# A nanobody against a PIG-L deacetylase family protein

The nanobody covers a mixed surface on its target, a PIG-L deacetylase family protein from Eubacteriales. A helix bearing both charged and nonpolar side chains runs through the middle, with the edge of a β-strand on one side and further helices around the rim.

Target sequence: MNVLAIGAHPDDIDIYAGGTMLRYAARGDTVKFCVVTSGNIGHYDYDRAELAAKRKEEQLHAAAVVGAETLFLGMDERIVDDNPTRDAIVNAIRWADPDVIFTHWPDDSSVDHHVIGTIVKQALLCLKWKNQKTEYPPISKLPKVFFWEPNGGFHYQPEQYVDITDQMERKRAMLACHKSQVELEQDYMHAIEAMGMYRGLQAGYAYAEGFKAHLSFENPPDYKLLP

Starting nanobody: QVQLQESGGGLVQPGGSLRLSCAASGRTDNRYAASWFRQAPGKEREFVAVAFWSDGEEFYADSVQGRFTVSRDDAKNTVYLQMNSLKPEDTAVYYCAIHIFPSEDEVRVYWGQGTQVTVSA

Modelled complex:
Amino acid sequence: MNVLAIGAHPDDIDIYAGGTMLRYAARGDTVKFCVVTSGNIGHYDYDRAELAAKRKEEQLHAAAVVGAETLFLGMDERIVDDNPTRDAIVNAIRWADPDVIFTHWPDDSSVDHHVIGTIVKQALLCLKWKNQKTEYPPISKLPKVFFWEPNGGFHYQPEQYVDITDQMERKRAMLACHKSQVELEQDYMHAIEAMGMYRGLQAGYAYAEGFKAHLSFENPPDYKLLP
Amino acid sequence: QVQLQESGGGLVQPGGSLRLSCAASGRTDNRYAASWFRQAPGKEREFVAVAFWSDGEEFYADSVQGRFTVSRDDAKNTVYLQMNSLKPEDTAVYYCAIHIFPSEDEVRVYWGQGTQVTVSA
């Protein structure tokens, strides 16, 4: 299977779905990351260009632990839901040619998470049309879309759970690659541990990641996340 | 554009050593990193090690830390995995992967076909 994860900032994929991406990679599936923004605002010691370069390198280190191919869109933070952003995300999906997409739940406190989750679920209708012009060619395959949980998990009840108990060592290694973020927040790793343990408790595992499926006439229910 | 061939696998006794080679053909100036994965019989593929050209950093799985070392010979376009103090649980097919930049904003990963390592008395 071709698996695409679309995250707003460097580290988002690793935080919310890193264990699930590791599980797909362990099966021999092709895993691809698309990182939409450079994350160039989120520090006080680096200027925007320095931070963008540093966070790109950090994400590349984390992606290598998975063996994931990566595409960086390089947008500045506080993205807007406009046609250039929609076209870039359609292009990223065409680049990956995915069977399944993982991305942000739209009801999230971050504007970037909200915009990306909204655009991705709406992009499916455009993937096959040659007149939606992008660098990568149209695709006829209709991917499944799953949403990972929002910041803090507030007002979010997962519908599907992925057991990541055996992936937590590697997930911690992925997260530790984000040195610019780890140094800012002493509780960074602790919060991610707590998130995994809480979803694990709900699902009967030591650790889990939680998801909701995007449902539409084009994407009917799929009760198997890892077939 | 990039083709990989692993070699150096074989049968070795516990406590022994092997050096795996991953020879790349094609463009070499855009390589970002090299990594090794392995798959034991009846198990899923797992990460072993990665080395980065950009900053010289190396990461190892806990199960191999201190026993395995990644190295390279850029003149021969080859990456190595030195495996010391081998254990029966190191028995697997070993795959190399080369991470390249076809452009500034994209990383592609190319995989070898694998080489068998068997650790037994």

All structures and binding changes here come from computer predictions of the interface, and none is measured. Residues are numbered sequentially along each chain, without an antibody numbering scheme. Each variant is built on, and compared with, the best design so far, called the incumbent.

## The central helix and the strand edge

Variant 1 changes phenylalanine 52 to methionine and aspartate 55 to proline in CDR2, and arginine 108 to tyrosine in CDR3. In the starting nanobody, Phe52 rests against target His61 and Ala64, Asp55 hydrogen bonds to target His61 near the acidic target Glu57, and Arg108 lies against target Glu69.

The calculation strongly disfavors this variant. It yields no reliable placement of the nanobody, so new contacts cannot be read. Losing the aromatic ring or constraining the loop with proline could each be responsible.

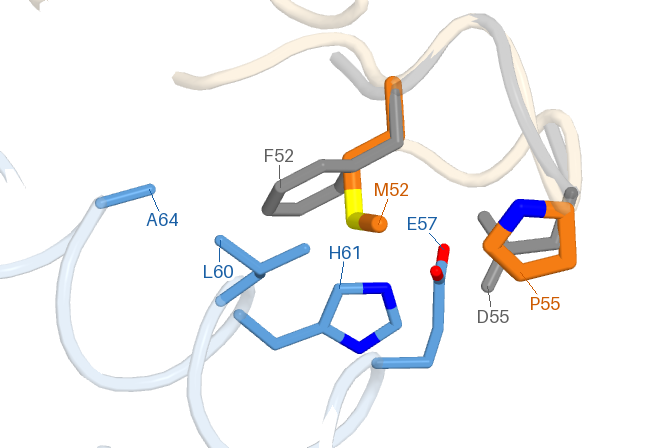
Phenylalanine 52 to methionine and aspartate 55 to proline, superimposed on the earlier pose, with old side chains gray, new ones orange, and target Glu57, Leu60, His61 and Ala64 blue. Only one of the repeated predictions is pictured each time, with dashes for its possible hydrogen bonds; some don't hold up in repeat predictions, and the text doesn't count them.

Variant 2 changes aspartate 55 to leucine and histidine 99 to leucine. Asp55 bonds to target His61, while His99 of CDR3 sits against target Ala64.

Predicted binding is greatly reduced, and again no dependable pose emerges. Both substitutions replace polar groups with hydrocarbon, but this variant cannot say which one matters.

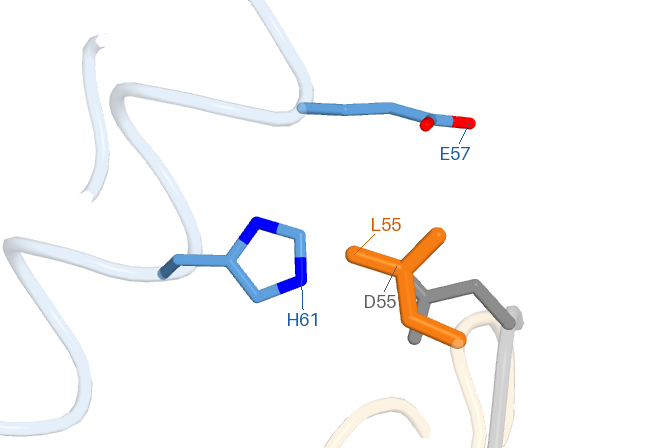
Aspartate 55 to leucine, beside target Glu57 and His61.

Variant 3 changes aspartate 105 to proline and valine 107 to proline in CDR3. Asp105 forms a salt bridge with target Lys56 and pairs its backbone with that of target Phe72. Val107 touches target Leu60 and pairs likewise with target Thr70.

The substitutions are predicted to be very harmful. The nanobody adopts a different pose, in which neither proline keeps hold of the target. Proline has no backbone amide hydrogen to donate and fits poorly into paired strands, so the likely cause is disrupted pairing along the target's strand edge.

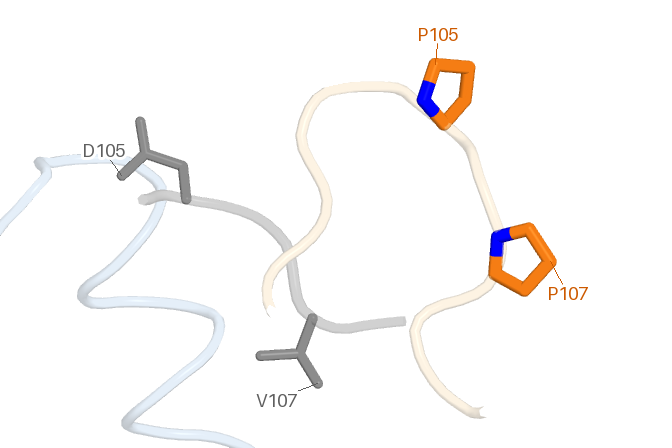
Aspartate 105 to proline and valine 107 to proline, with the old binder superimposed on the new pose and no target residue near enough to draw.

Variant 4 changes serine 54 to aspartate in CDR2, where the serine hydrogen bonds to target Glu57.

Predicted binding is essentially unchanged, and the starting design remains the incumbent. Asp54 takes over from binder Asp55 both the hydrogen bond to target His61 and the unfavorable closeness to target Glu57, while binder Tyr32 gains a bond to that glutamate's backbone. One carboxylate largely stands in for another, which may explain the even result.

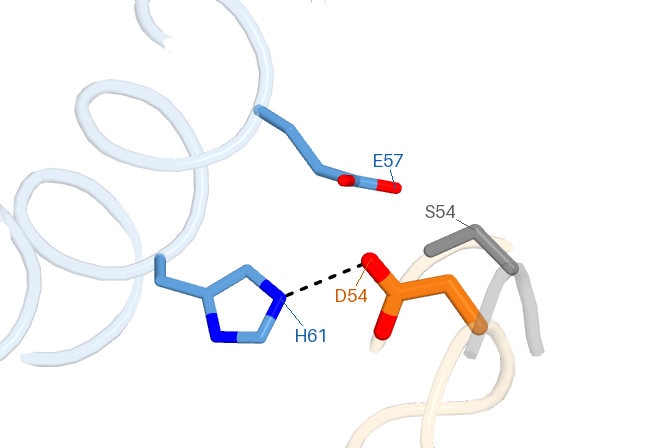
Serine 54 to aspartate, with target Glu57 and His61.

Variant 5 changes histidine 99 to leucine alone, at the contact with target Ala64.

It is strongly disfavored by the calculation. Leu99 still touches Ala64, so the contacts do not explain the loss, although histidine's flat shape or polarity may support the loop. This substitution could account for variant 2 by itself, leaving the effect of leucine at binder position 55 unknown.

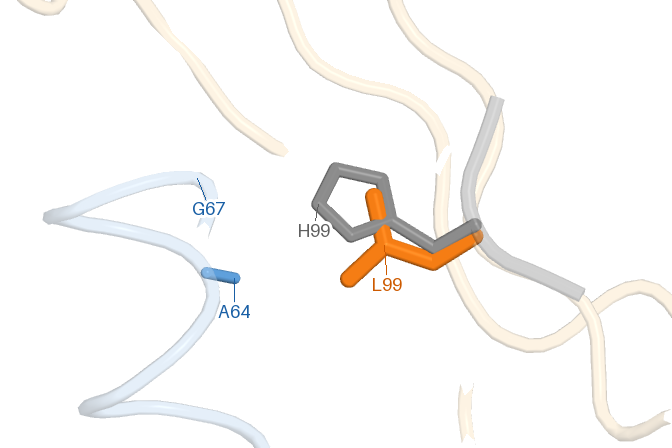
Histidine 99 to leucine, near target Ala64 and Gly67.

Variant 6 combines serine 54 to aspartate with aspartate 105 to asparagine. Ser54 bonds to target Glu57, and Asp105 has its salt bridge to target Lys56 and backbone pairing with target Phe72.

Predicted binding is improved, and both substitutions pass into the new incumbent. Asn105 hydrogen bonds to Lys56, keeps the backbone pairing and also settles against Phe72. Asp54 again replaces binder Asp55 as the partner of target His61. Since Asp54 alone is neutral, the gain probably comes from Asn105 or from the combination. An uncharged amide may be easier to bury beside Phe72 than a carboxylate.

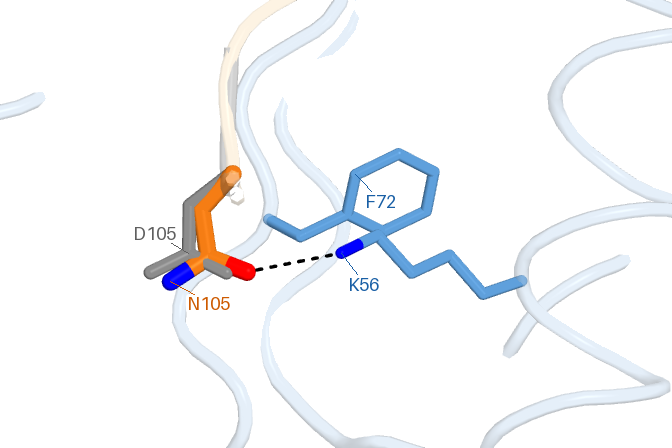
Aspartate 105 to asparagine, with target Lys56 and Phe72.

Variant 7 changes aspartate 55 to histidine, asparagine 105 to methionine and valine 107 to threonine. In the incumbent, Asp55 only grazes target His61, Asn105 engages target Lys56 and Phe72, and Val107 meets target Leu60 and Thr70.

The set is predicted to be harmful. His55 bonds to target Glu57, Met105 reaches target Leu73, Thr107 adds a bond to the Thr70 backbone, and binder Phe101 now touches Lys56. Strand pairing survives, but position 105 loses its bond to Lys56 and position 107 its nonpolar contact with Leu60. Those losses may outweigh the additions, though no single substitution can be blamed.

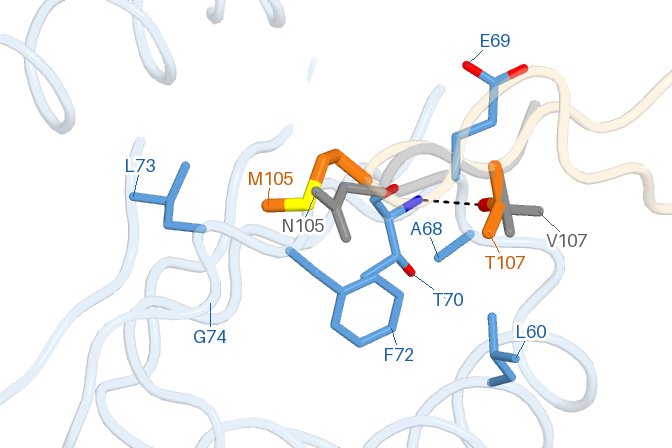
Asparagine 105 to methionine and valine 107 to threonine, among target residues including Leu60, Thr70, Phe72 and Leu73.

## CDR1 and CDR2 along the helix

Variant 8 changes tyrosine 32 to lysine in CDR1 and phenylalanine 59 to tyrosine in CDR2. Tyr32 covers target Leu60 and His61, hydrogen bonding to His61 and to the backbone of target Glu57 and His61. Phe59 lightly brushes target Val65 and Arg170.

Predicted binding is reduced. The new lysine finds no lasting partner, although Tyr59 touches target Cys177 and binder Phe37 gains target Gly67. Removing a ring from the helix surface is a plausible cause, but the substitutions are not tested separately.

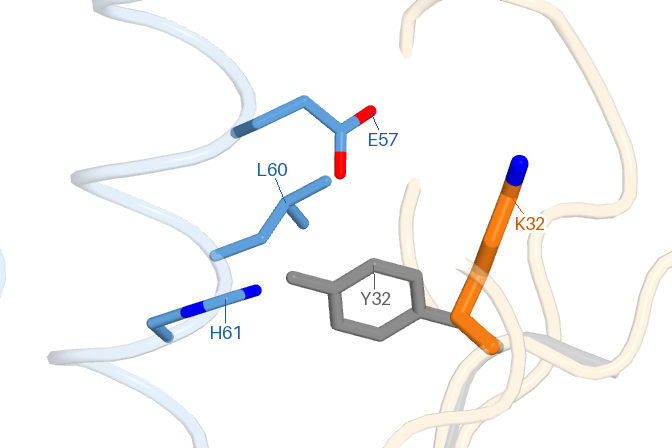
Tyrosine 32 to lysine, opposite target Glu57, Leu60 and His61.

Variant 9 changes tyrosine 32 to histidine, replacing the same ring over target Glu57, Leu60 and His61.

The calculation favors it, and it becomes the incumbent. His32 lies against Leu60 and hydrogen bonds to its backbone. Its contacts are less extensive than tyrosine's, so the benefit presumably lies in fit: a compact polar ring may sit more comfortably against the helix while still covering the leucine.

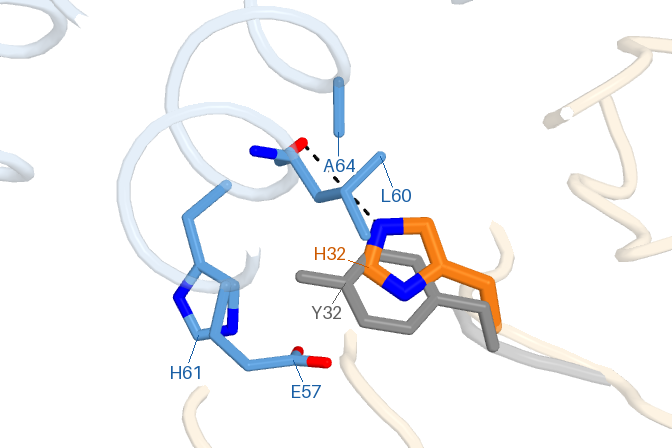
Tyrosine 32 to histidine, with target Glu57, Leu60, His61 and Ala64.

Variant 10 changes threonine 28 to glutamine, alanine 34 to glycine and phenylalanine 52 to tyrosine. Thr28 and Ala34 have no consistent contact with the target, while Phe52 covers target His61 and Ala64.

Together they are predicted to be harmless but no help, and none is kept. Positions 28 and 34 remain out of contact. Tyr52 preserves the ring's contacts and adds a bond to the His61 backbone. Binder Phe37 gains target Val66 and Gly67, but binder Arg108 loses the salt bridge it makes with target Glu69 in the incumbent, so gains and losses may cancel.

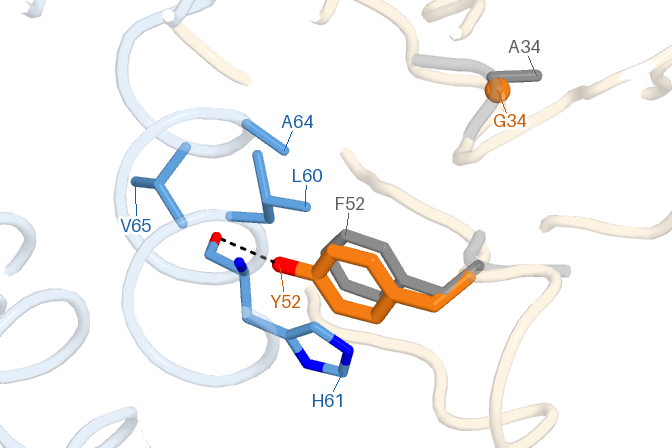
Phenylalanine 52 to tyrosine and alanine 34 to glycine, with target Leu60, His61, Ala64 and Val65.

## Side chains beside the strand and across the CDR2 face

Variant 11 changes glutamate 106 to leucine. The glutamate lies against target Leu71 and Trp95 and hydrogen bonds to target Trp95 and Tyr136.

The calculation shows no clear preference, so the incumbent stays. Leu106 keeps the contacts with Leu71 and Trp95 without the hydrogen bonds. Either those bonds contribute little overall or the more nonpolar side chain makes up for them.

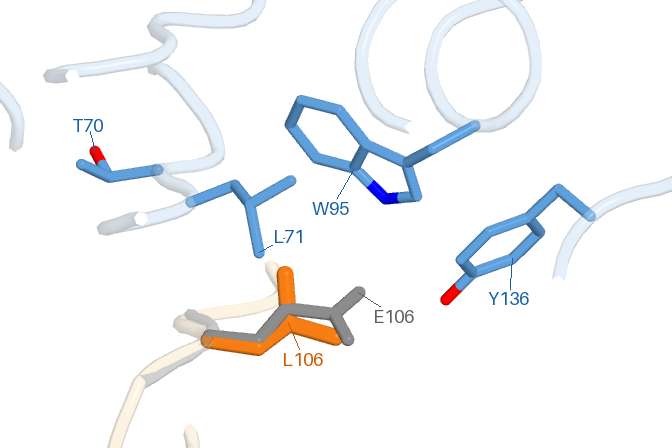
Glutamate 106 to leucine, with target Thr70, Leu71, Trp95 and Tyr136.

Variant 12 changes phenylalanine 52 to leucine and aspartate 55 to asparagine. Phe52 spans target His61 and Ala64, whereas Asp55 only skims His61.

This pair is disfavored by the calculation. Asn55 is as marginal as the aspartate, and Leu52 reaches His61 but no longer Ala64. That suggests a need for a broad aromatic ring at position 52, although an effect of Asn55 cannot be excluded.

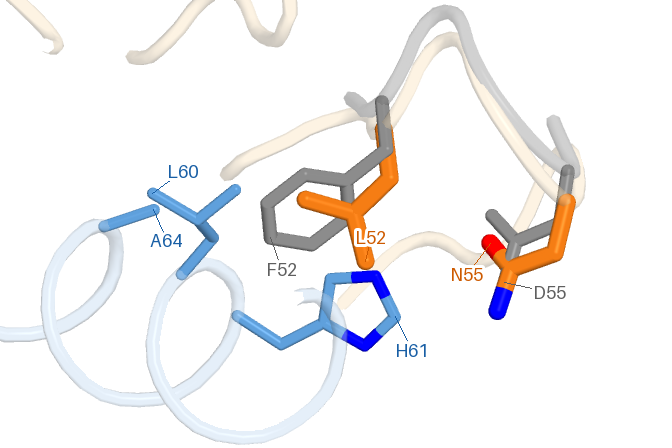
Phenylalanine 52 to leucine and aspartate 55 to asparagine, near target Leu60, His61 and Ala64.

Variant 13 changes arginine 108 to lysine. The arginine lies along target Glu69 in a salt bridge, close to the similarly charged target Lys32.

Predicted binding is about the same, and the arginine stays. Lys108 retains the contact and salt bridge with Glu69 without approaching target Lys32 as closely. Either long basic side chain appears to serve.

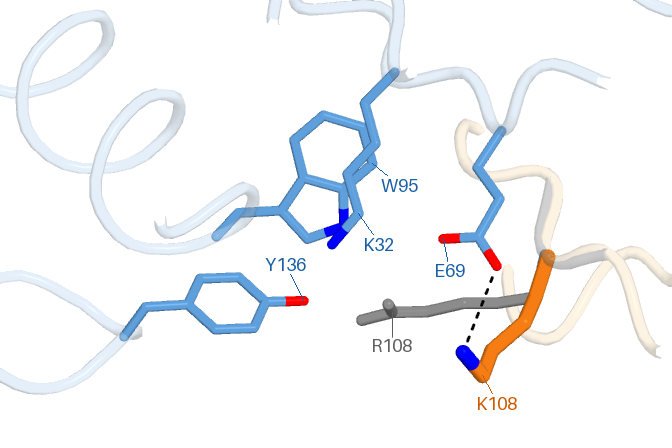
Arginine 108 to lysine, with target Lys32, Glu69, Trp95 and Tyr136.

Variant 14 changes valine 50 to glutamate in CDR2, where the valine makes only glancing contact with target Ala64.

The substitution is predicted to be harmful. Glu50 presses against Ala64, and binder Asp54 loses its bond to target His61. An alanine methyl group offers nothing to a carboxylate, so the likely cost is a partly buried charge that also disturbs nearby contacts.

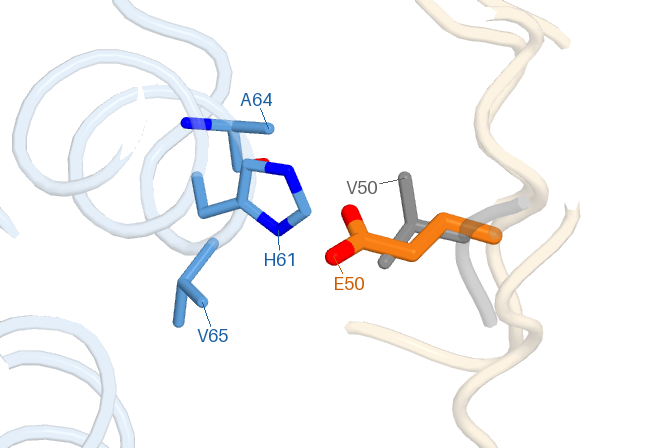
Valine 50 to glutamate, facing target His61, Ala64 and Val65.

Variant 15 changes phenylalanine 59 to tryptophan, at a position that just reaches target Val65.

It leaves predicted binding roughly unchanged and is not kept. Trp59 makes no persistent target contact. Binder His32 loses its bond to the target Leu60 backbone, binder Asp62 leaves target Glu169, and binder Asp55 approaches target Glu57. These shifts look unfavorable, so the contacts do not fully explain the neutral outcome.

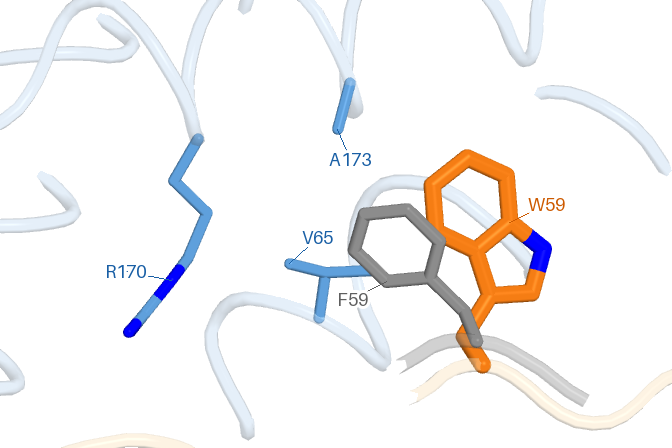
Phenylalanine 59 to tryptophan, near target Val65, Arg170 and Ala173.

Variant 16 changes phenylalanine 52 to tyrosine, proline 102 to serine and arginine 108 to lysine. Phe52 covers target His61 and Ala64, Pro102 has no regular target partner, and Arg108 pairs with target Glu69.

The combination is predicted to be helpful and becomes the incumbent. Tyr52 keeps the ring's contacts and bonds to the His61 backbone, while binder Phe37 gains target Val66. Ser102 stays out of contact, and Lys108 touches Glu69 without a salt bridge. The tyrosine's bond may help, and serine may let CDR3 relax. However, Tyr52 also appears in neutral variant 10, Lys108 is neutral alone, and Ser102 is not isolated, so the credit belongs to the set.

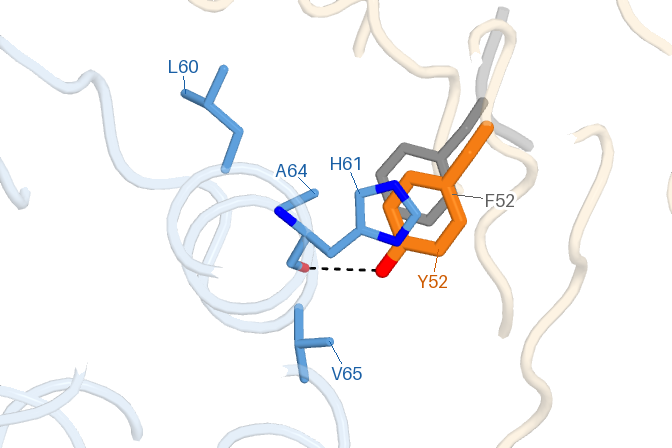
Phenylalanine 52 to tyrosine, against target Leu60, His61, Ala64 and Val65.

Variant 17 changes aspartate 54 to serine and glutamate 106 to leucine. Asp54 bonds to target His61 close to target Glu57. Glu106 touches target Leu71 and bonds to target Trp95, close to target Glu69.

Predicted binding is effectively unchanged, and the incumbent stands. Ser54 bonds to target Glu57, binder Asp55 recovers its bond to His61, and Leu106 rests on Leu71 and Trp95. Removing these acids from acidic surroundings brings no clear gain, perhaps because their hydrogen bonds offset the repulsion.

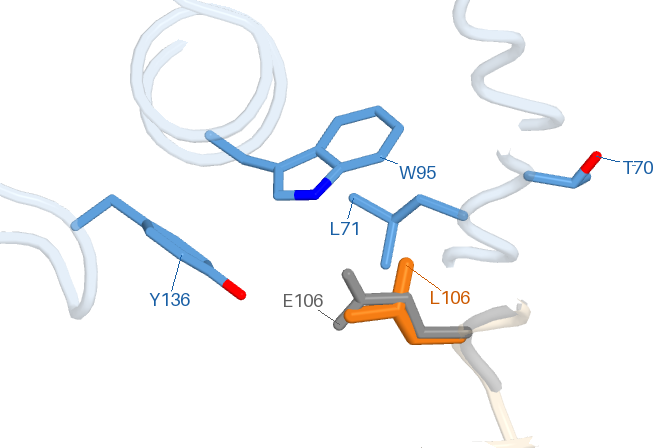
Glutamate 106 to leucine, beside target Thr70, Leu71, Trp95 and Tyr136.

## The whole interface

The best design is variant 16, with a confidently modelled interface and predicted binding far better than at the start. It carries tyrosine 32 to histidine, phenylalanine 52 to tyrosine, serine 54 to aspartate, proline 102 to serine, aspartate 105 to asparagine and arginine 108 to lysine.

Final nanobody: QVQLQESGGGLVQPGGSLRLSCAASGRTDNRHAASWFRQAPGKEREFVAVAYWDDGEEFYADSVQGRFTVSRDDAKNTVYLQMNSLKPEDTAVYYCAIHIFSSENEVKVYWGQGTQVTVSA

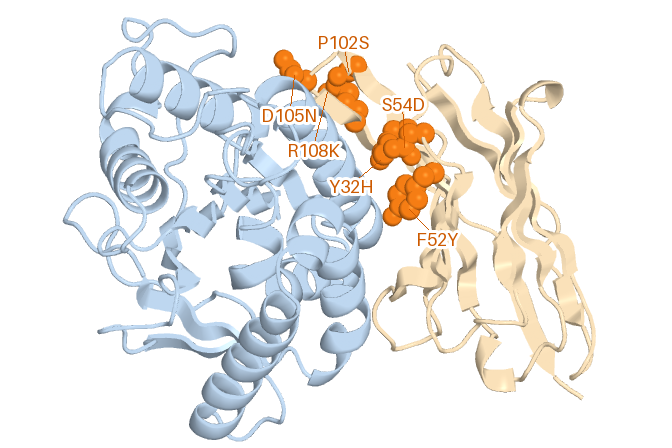
The final complex, with the target pale blue, the binder pale orange and side chains that differ from the start as orange spheres.

Along the central helix, the predictions favor rings: histidine at binder position 32 over target Leu60, tyrosine or phenylalanine at 52 across target His61 and Ala64, and histidine at 99 beside Ala64. Along the strand edge, they favor a CDR3 backbone that pairs with target Thr70 and Phe72, with a neutral amide at 105 reaching target Lys56 and a nonpolar valine at 107 against Leu60. Other contacts are never varied, including binder Phe101 on Leu60, binder Phe37 and Phe47 on target Val66 and Val65, and the salt bridge from binder Glu57 to target Lys179.

The calculation tolerates serine or aspartate at binder position 54, phenylalanine or tryptophan at 59, glutamate or leucine at 106, and arginine or lysine at 108. It argues directly against leucine at 99 and glutamate at 50. Combined substitutions also caution against prolines at 105 and 107, lysine at 32 and nonaromatic residues at 52. Every replacement of Asp55 occurs in a disfavored combination, so keeping it is prudent, though its own contribution is unresolved.